Researcher: Which surface does the binder cover on the pEK499-p136 HEPN domain-containing protein from Bradyrhizobium?

The target is MALTKLQRKLITEIEHIASSAGQDYRHIEEYEEAARTPKLRIIKKQMIIGDVVALYTLADELLSNVICHVYFKKPGKGFSYKALWRTKKFSAFAYHVLDNLYPLQKMSLIHEIKPVPKNIRDTLNRLNALRNALAHSFFPENRKSYRETKAVTYKDHDIFSNEGFDLFATDGQELIDYLLERAYGVKPDSF

The starting minibinder is SNEAVFRFIDKFLKKLVEDTEEENDDDKKYKKQLKELIKKGKRLEKAGIPLAEAAAAFAEVGRQTNDSQIKLAVAVIVQQLKYPNHKQNS

Predicted structure:
């Protein structure tokens, strides 16, 4: 049986994105031999950048929820982030305060209220530096000093190596687990 | 272990249900979606499918909903299902 109409539409959209970037690794053998390795390297780079951005964004959302828990939780009641967004008072707080705080500023705030372990604070610092370095590596020609391109690293390993990526993923998950406990009171099972 | 990851997902979603007072129909719909996610997690764990396939199944729920809090819950779940070897070392 042929693909459904929705499946064909999604494939077309994915191919449009991949064609725009020249990055359809599933059909890599259809490219000239000399182009295959550079294209695969670009695809790998883009996948890793996507993971870094996704984790950093999730951490930022969870940091906001920790702050909300601190300032809006009523004693003796369950705390719903969904219900909180319905109120104009909270919407004003979110729009004018939370949206103006960077993740490191949010971390500083929650640390002042209840100390955050140093390894967690250091992880967010490293993730912030990593995310910024990756943003600058997209536009090296906008900064003349980047003509001598340095490797983007995490804990002294190239982020695009297995070692660098694995260290990032491990530290990132540890940060997310910590923030989930602070925001929701839920801890992963002990090992 | 896969069991530990699914146990966390269950605890997390149940915490969200517990914390939601039903003030209106939107809260009822939100709680219903959370309970459906709880059932999905139990079904996927029992079926023994790879964590990456479980992550994809949860991600589809996030894509289909317009509820930002369901999308966030799904993002948390997908993150917990990613990189299981790294999870064991945390």
């Amino acid at each position: 049986m042929a693909l459904t109409k929705l499946q064909r539409k999604l494939i077309t959209e994915i191919e449009h994105i991949a064609s725009s970037a020249g990055q359809d690794y599933r059909h890599i053998e259809e490219y000239e031999e000399a182009a295959r390795t550079p294209k695969l390297r670009i695809i790998k780079k883009q996948m890793i950048i996507g993971d870094v951005v996704a984790l950093y964004t999730l951490a930022d959302e969870l940091l906001s929820n920790v702050i909300c828990h601190v300032y809006f939780k009523k004693p003796g009641k369950g705390f719903s982030y969904k219900a909180l967004w319905r109120t104009k008072k909270f919407s004003a707080f979110a729009y004018h305060v939370l949206d103006n705080l960077y993740p490191l500023q949010k971390m500083s705030l929650i640390h002042e209220i209840k100390p955050v372990p140093k390894n967690i604070r250091d992880t967010l610092n490293r993730l912030n530096a990593l995310r910024n370095a990756l943003a600058h590596s997209f536009f090296p020609e906008n900064r003349k000093s980047y003509r001598e391109t340095k490797a983007v690293t995490y804990k002294d390993h190239d982020i695009f190596s297995n070692e660098g990526f694995d260290l990032f993923a491990t530290d990132g998950q540890e940060l997310i687990d910590y923030l989930l406990e602070r925001a929701y009171g839920v801890k992963p099972d002990s090992f | 272990s896969n069991e530990a990851v699914f146990r966390f997902i269950d605890k997390f979603l149940k915490k969200l249900v517990e914390d939601t007072e039903e003030e209106n129909d939107d809260d009822k719909k939100y709680k219903k979606q959370l309970k459906e996610l709880i059932k999905k997690g139990k079904r996927l764990e029992k079926a023994g499918i790879p964590l990456a396939e479980a992550a994809a199944a949860f991600a589809e729920v996030g894509r289909q909903t317009n509820d930002s809090q369901i999308k966030l819950a799904v993002a948390v779940i997908v993150q917990q299902l990613k990189y299981p070897n790294h999870k064991q070392n945390s």

Modeller: It covers a helical face and neighboring loops. The binder's first helix lies along the target's C-terminal stretch, including Y184, V186 and D189. Its second helix and nearby loops meet the target's basic K82 and R86, while its fourth helix crosses target L58, A169, Q173 and L180. All structures and binding outcomes here are computed estimates, with nothing measured. Each variant is compared with the reference, the best design so far.

Researcher: True or false: D26G would boost predicted affinity.

Modeller: False; predicted affinity stays about level. D26, in the binder's second helix, forms a salt bridge with target K82, which glycine hardly reaches. Binder R7 also loses its packing against target D189. The bridge may be dispensable because binder D67 pairs with the same lysine. The starting design remains the reference.

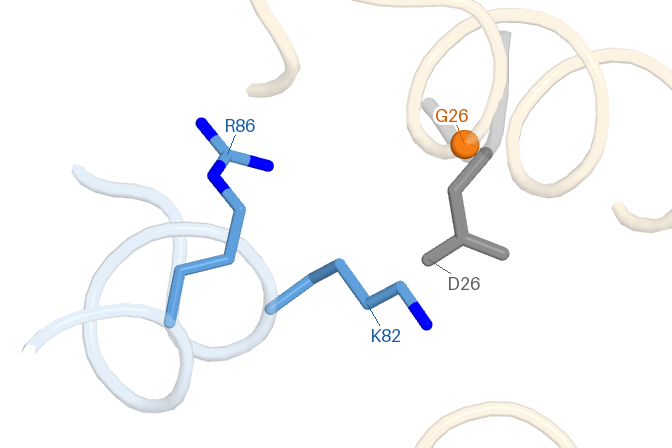
D26G near target K82 and R86, with the old side chain gray, the new one orange and target residues blue. Throughout, dashed lines are the polar contacts of just the one model drawn; the text counts only contacts that most of the models share.

Researcher: After Q69W+Q79W, does modelled binding go down?

Modeller: Yes, it falls steeply. Both positions are in the binder's fourth helix. Q69 rests against target Y81 and K82, while Q79 lies against target L58 and I176 and hydrogen-bonds to Q173. With the tryptophans, the binder has no reliable predicted placement. Their bulk may not fit, but neither swap can be singled out, and both are dropped.

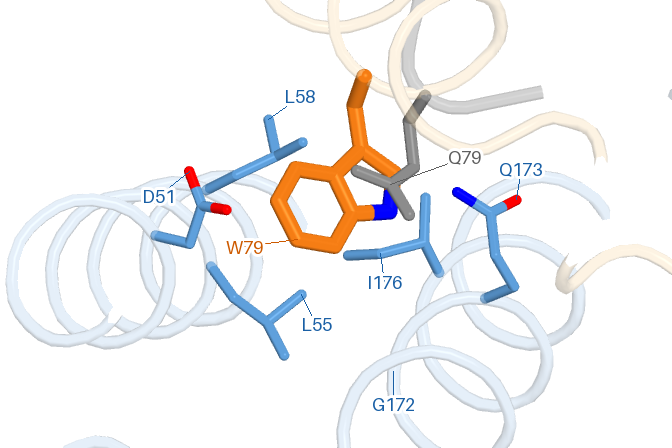
Q79W with target D51, L55, L58, G172, Q173 and I176.

Researcher: Tell me if Q69H+Y83W compromises predicted binding.

Modeller: It doesn't; it strengthens it in the model. In the fourth helix, H69 keeps the contact with target K82 and trades Y81 for W85. Binder Y83 hydrogen-bonds to target D51 and touches F165 and A169. Tryptophan gives up that bond but lies against all those residues, plus L55 and F168. Binder L72 also gains contact with target E61, and binder H86 a hydrogen bond to target T170.

The broader ring plausibly covers this largely nonpolar patch better, though the credit belongs to the pair. This variant becomes the reference.

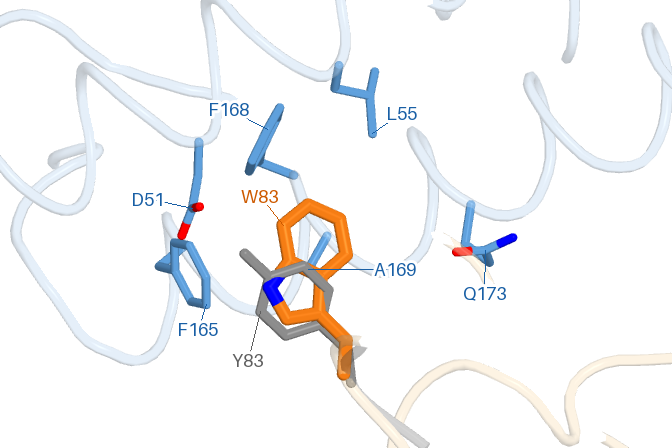
Y83W with target D51, L55, F165, F168, A169 and Q173.

Researcher: Does N66S cost us anything in predicted binding?

Modeller: Yes, some is lost in the model. Position 66 is in the binder loop before the fourth helix, and neither asparagine nor serine keeps steady contact with the target. The contacts don't explain the loss, though asparagine might help shape the loop. N66 stays.

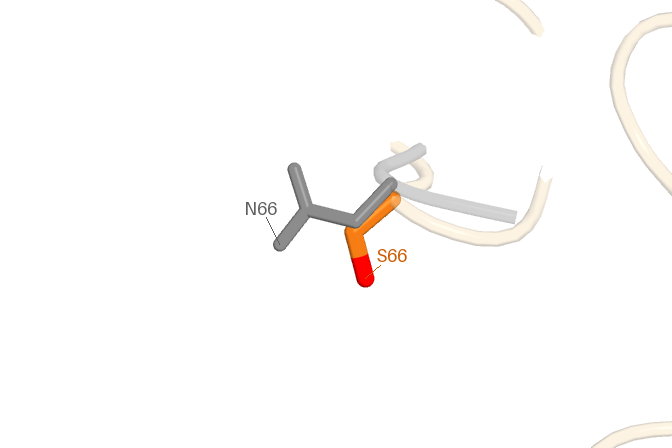
N66S, with no target residue close enough to draw.

Researcher: Is it correct to say that Y30L outperforms the reference in modelled binding?

Modeller: Incorrect; it is predicted to underperform badly. Y30, in the binder's second helix, lies against target K82, whereas leucine makes no lasting target contact. An aromatic ring can support a lysine's long hydrocarbon stem, and the shorter, branched leucine probably can't do that from here. Y30 stays.

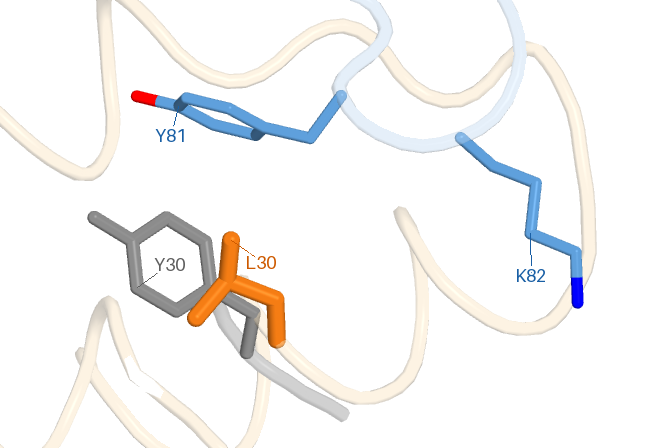
Y30L with target Y81 and K82.

Researcher: With F8A+E23P, is predicted binding tightened or loosened?

Modeller: Loosened, by the look of the prediction. F8, in the binder's first helix, nestles among target L180, V186, K187 and P188, while alanine touches only F191. Binder E23, in the following loop, forms a salt bridge with target R86, which proline only grazes. Binder F12 also loses contact with target V186. Either the lost nonpolar packing or the lost charge pair could contribute. Neither swap is kept.

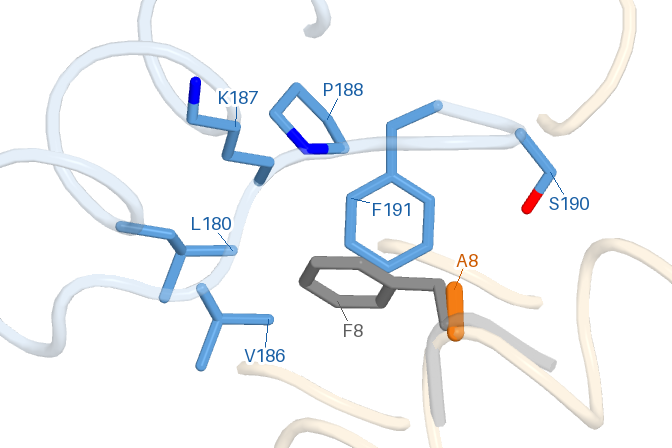
F8A with target L180, V186, K187, P188, S190 and F191.

Researcher: True or false: E23L would raise predicted affinity.

Modeller: False; predicted affinity goes down. Like proline, leucine cannot pair with target R86 and scarcely touches it, and binder F12 again slips off target V186. Since this swap comes alone, it suggests that the acid at 23 matters, and that the preceding loss cannot simply be assigned to F8A. E23 stays.

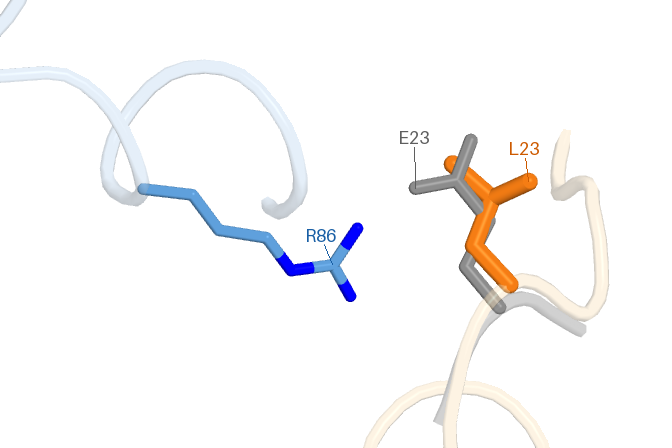
E23L with target R86.

Researcher: After H69Y, does modelled binding drop?

Modeller: Yes, it drops in the prediction. Binder H69 sits against target K82 and W85. Tyrosine keeps those contacts, adds Y81 and hydrogen-bonds to W85, but farther along the helix, binder Q80 loses its hydrogen bond to target Q173. The larger ring may nudge the helix, so a local gain is paid for elsewhere. H69 stays.

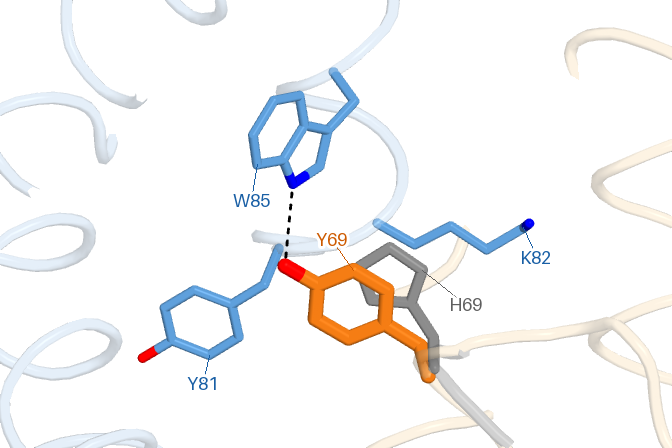
H69Y with target Y81, K82 and W85.

Researcher: Tell me if D19E+D67S compromises predicted binding.

Modeller: Yes, the model has it severely compromised. D19, in the binder's first helix, rests against target F79, and binder loop residue D67 forms a salt bridge with target K82. The variant has no dependable predicted pose, so its contacts are unknown. Glutamate lengthens one side chain and serine removes the other's charge, and either could be responsible. Both swaps are discarded.

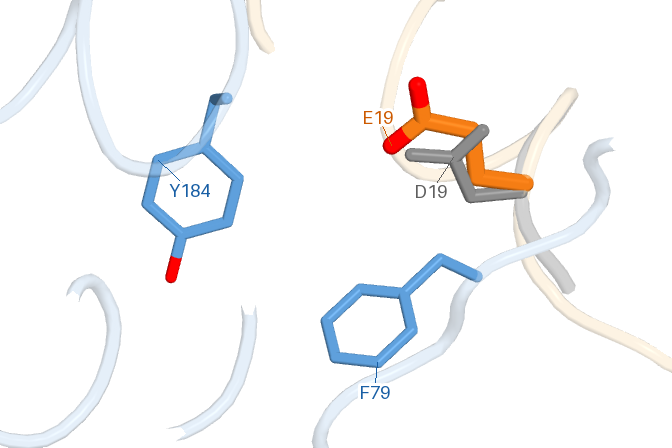
D19E with target F79 and Y184, the variant laid onto the earlier design's pose.

Researcher: Does L72A+Q80H cost us any modelled binding?

Modeller: Yes, the predicted loss is large. In the binder's fourth helix, L72 leans on target E61, and alanine no longer holds any target contact. H80 retains the glutamine's hydrogen bonds to target Q173 and D177, while binder F12 loses target V186. The missing leucine bulk is a plausible cause, but histidine isn't cleared, since neither swap appears alone. The reference is unchanged.

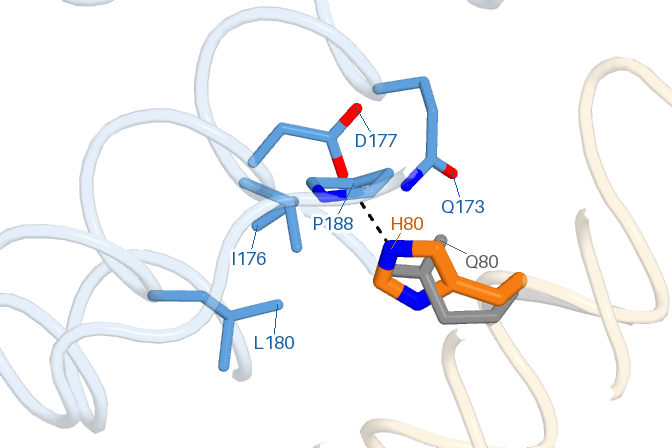
Q80H with target Q173, I176, D177, L180 and P188.

Researcher: Is it correct that P84A outperforms the reference in predicted binding?

Modeller: Correct; it is predicted to outperform it. Neither residue at 84, in the binder's fourth helix, steadily touches the target, but the neighbors shift. Binder W83 leaves target D51 and L55 and gains T170 and Q173, while binder Q79 loses target I176. Proline lacks the backbone amide hydrogen that helices use, so alanine may regularize the helix and reseat the tryptophan. This becomes the reference, carrying Q69H+Y83W+P84A.

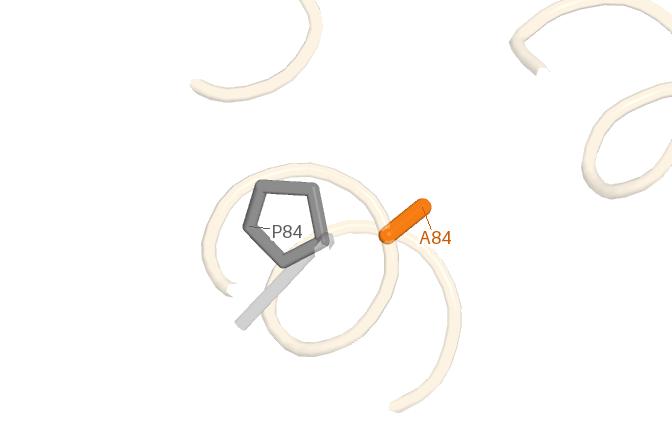
P84A, with no target residue near enough to draw.

Researcher: With R7K, is modelled binding tightened or loosened?

Modeller: Seemingly neither, going by the prediction. R7, in the binder's first helix, forms a salt bridge with target D189. Lysine preserves the bridge and adds packing against the same residue. Either positive side chain appears to serve, and the reference keeps R7.

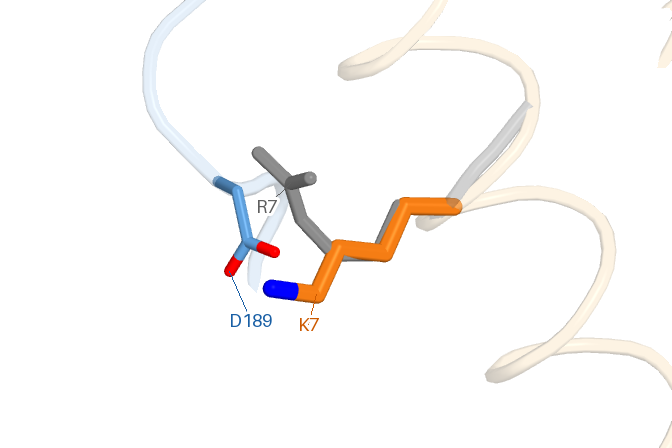
R7K with target D189.

Researcher: True or false: D67H would boost predicted affinity.

Modeller: False; predicted affinity falls sharply. Histidine loses the salt bridge to target K82 and finds no steady replacement, and binder H69 comes off target W85. New salt bridges from binder K11 to target D189 and binder D27 to target K82 don't compensate, nor does added packing of binder E23 on target R86. Together with the variant containing D67S, this suggests that the aspartate anchors the loop against the lysine. D67 stays.

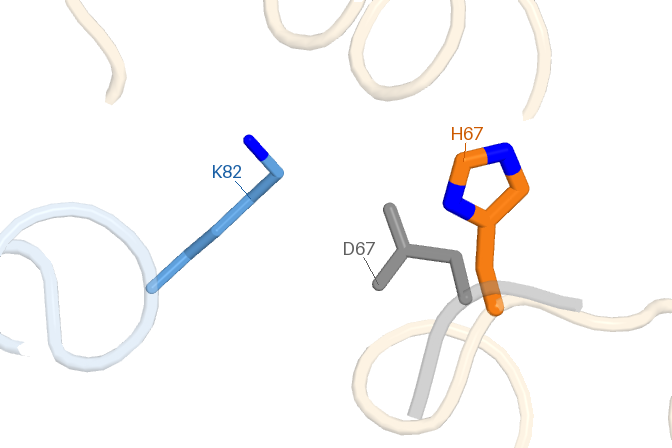
D67H with target K82.

Researcher: After A57L, does predicted binding go down?

Modeller: No, it stays about level in the model. Position 57 is in the binder's third helix, and neither alanine nor leucine has a persistent target contact. The extra bulk seems tolerated but adds nothing to the interface, so A57 stays.

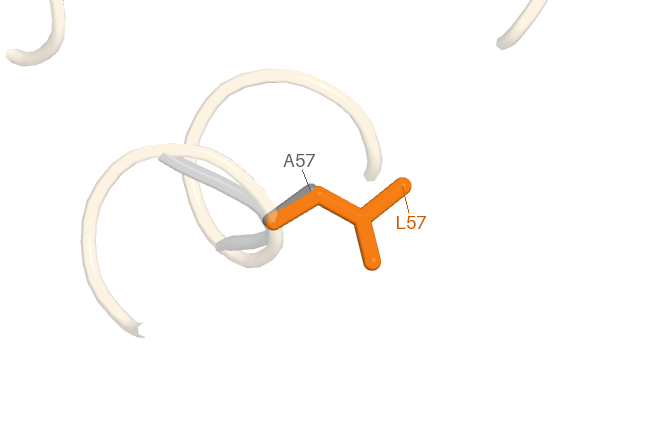
A57L, with no target residue close enough to show.

Researcher: Tell me if A75E compromises modelled binding.

Modeller: No, predicted binding is essentially intact. A75, in the binder's fourth helix, just brushes target L58. Glutamate puts a negative charge near target E61, which could repel it, but the flexible side chain may keep its charge in water. The swap is not adopted.

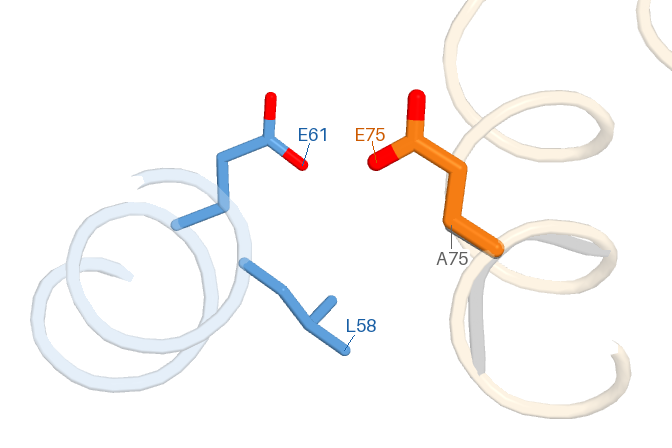
A75E with target L58 and E61.

Researcher: Which design comes out best overall?

Modeller: The one carrying Q69H+Y83W+P84A. Its predicted binding is far better than the starting design's, and its interface is modelled with confidence.

Its sequence is SNEAVFRFIDKFLKKLVEDTEEENDDDKKYKKQLKELIKKGKRLEKAGIPLAEAAAAFAEVGRQTNDSHIKLAVAVIVQQLKWANHKQNS

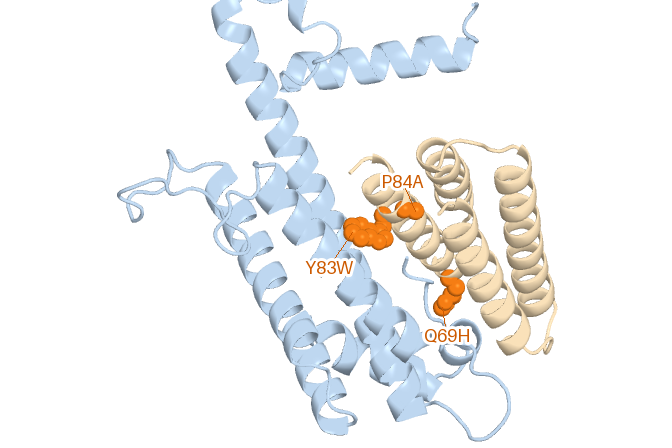
The final complex, target pale blue and binder pale orange, with side chains that differ from the start as orange spheres.

Researcher: What does this target want from a binder?

Modeller: Around target K82 and R86, the predictions favor acids at binder 67 and 23, an aromatic ring at 30, and histidine over tyrosine at 69. Salt bridges differ in value: the one from binder D26 is expendable.

Along the binder's fourth helix, they favor W83, introduced together with H69, against target A169, T170 and Q173, followed by alanine rather than proline. The best model also keeps binder L72 against target E61, and Q79 and Q80 as hydrogen-bond partners for target Q173. In the binder's first helix, it retains F8, F12 and L16 on the nonpolar patch of target L180, Y184 and V186, with arginine or lysine at 7 facing target D189, though the individual worth of these positions is less clear.

The predictions argue against removing the charge at binder 23 or 67, replacing Y30 with leucine, placing tryptophans at both 69 and 79, or combining L72A with Q80H. They also favor keeping binder N66, which matters in the model despite having no steady contact with the target.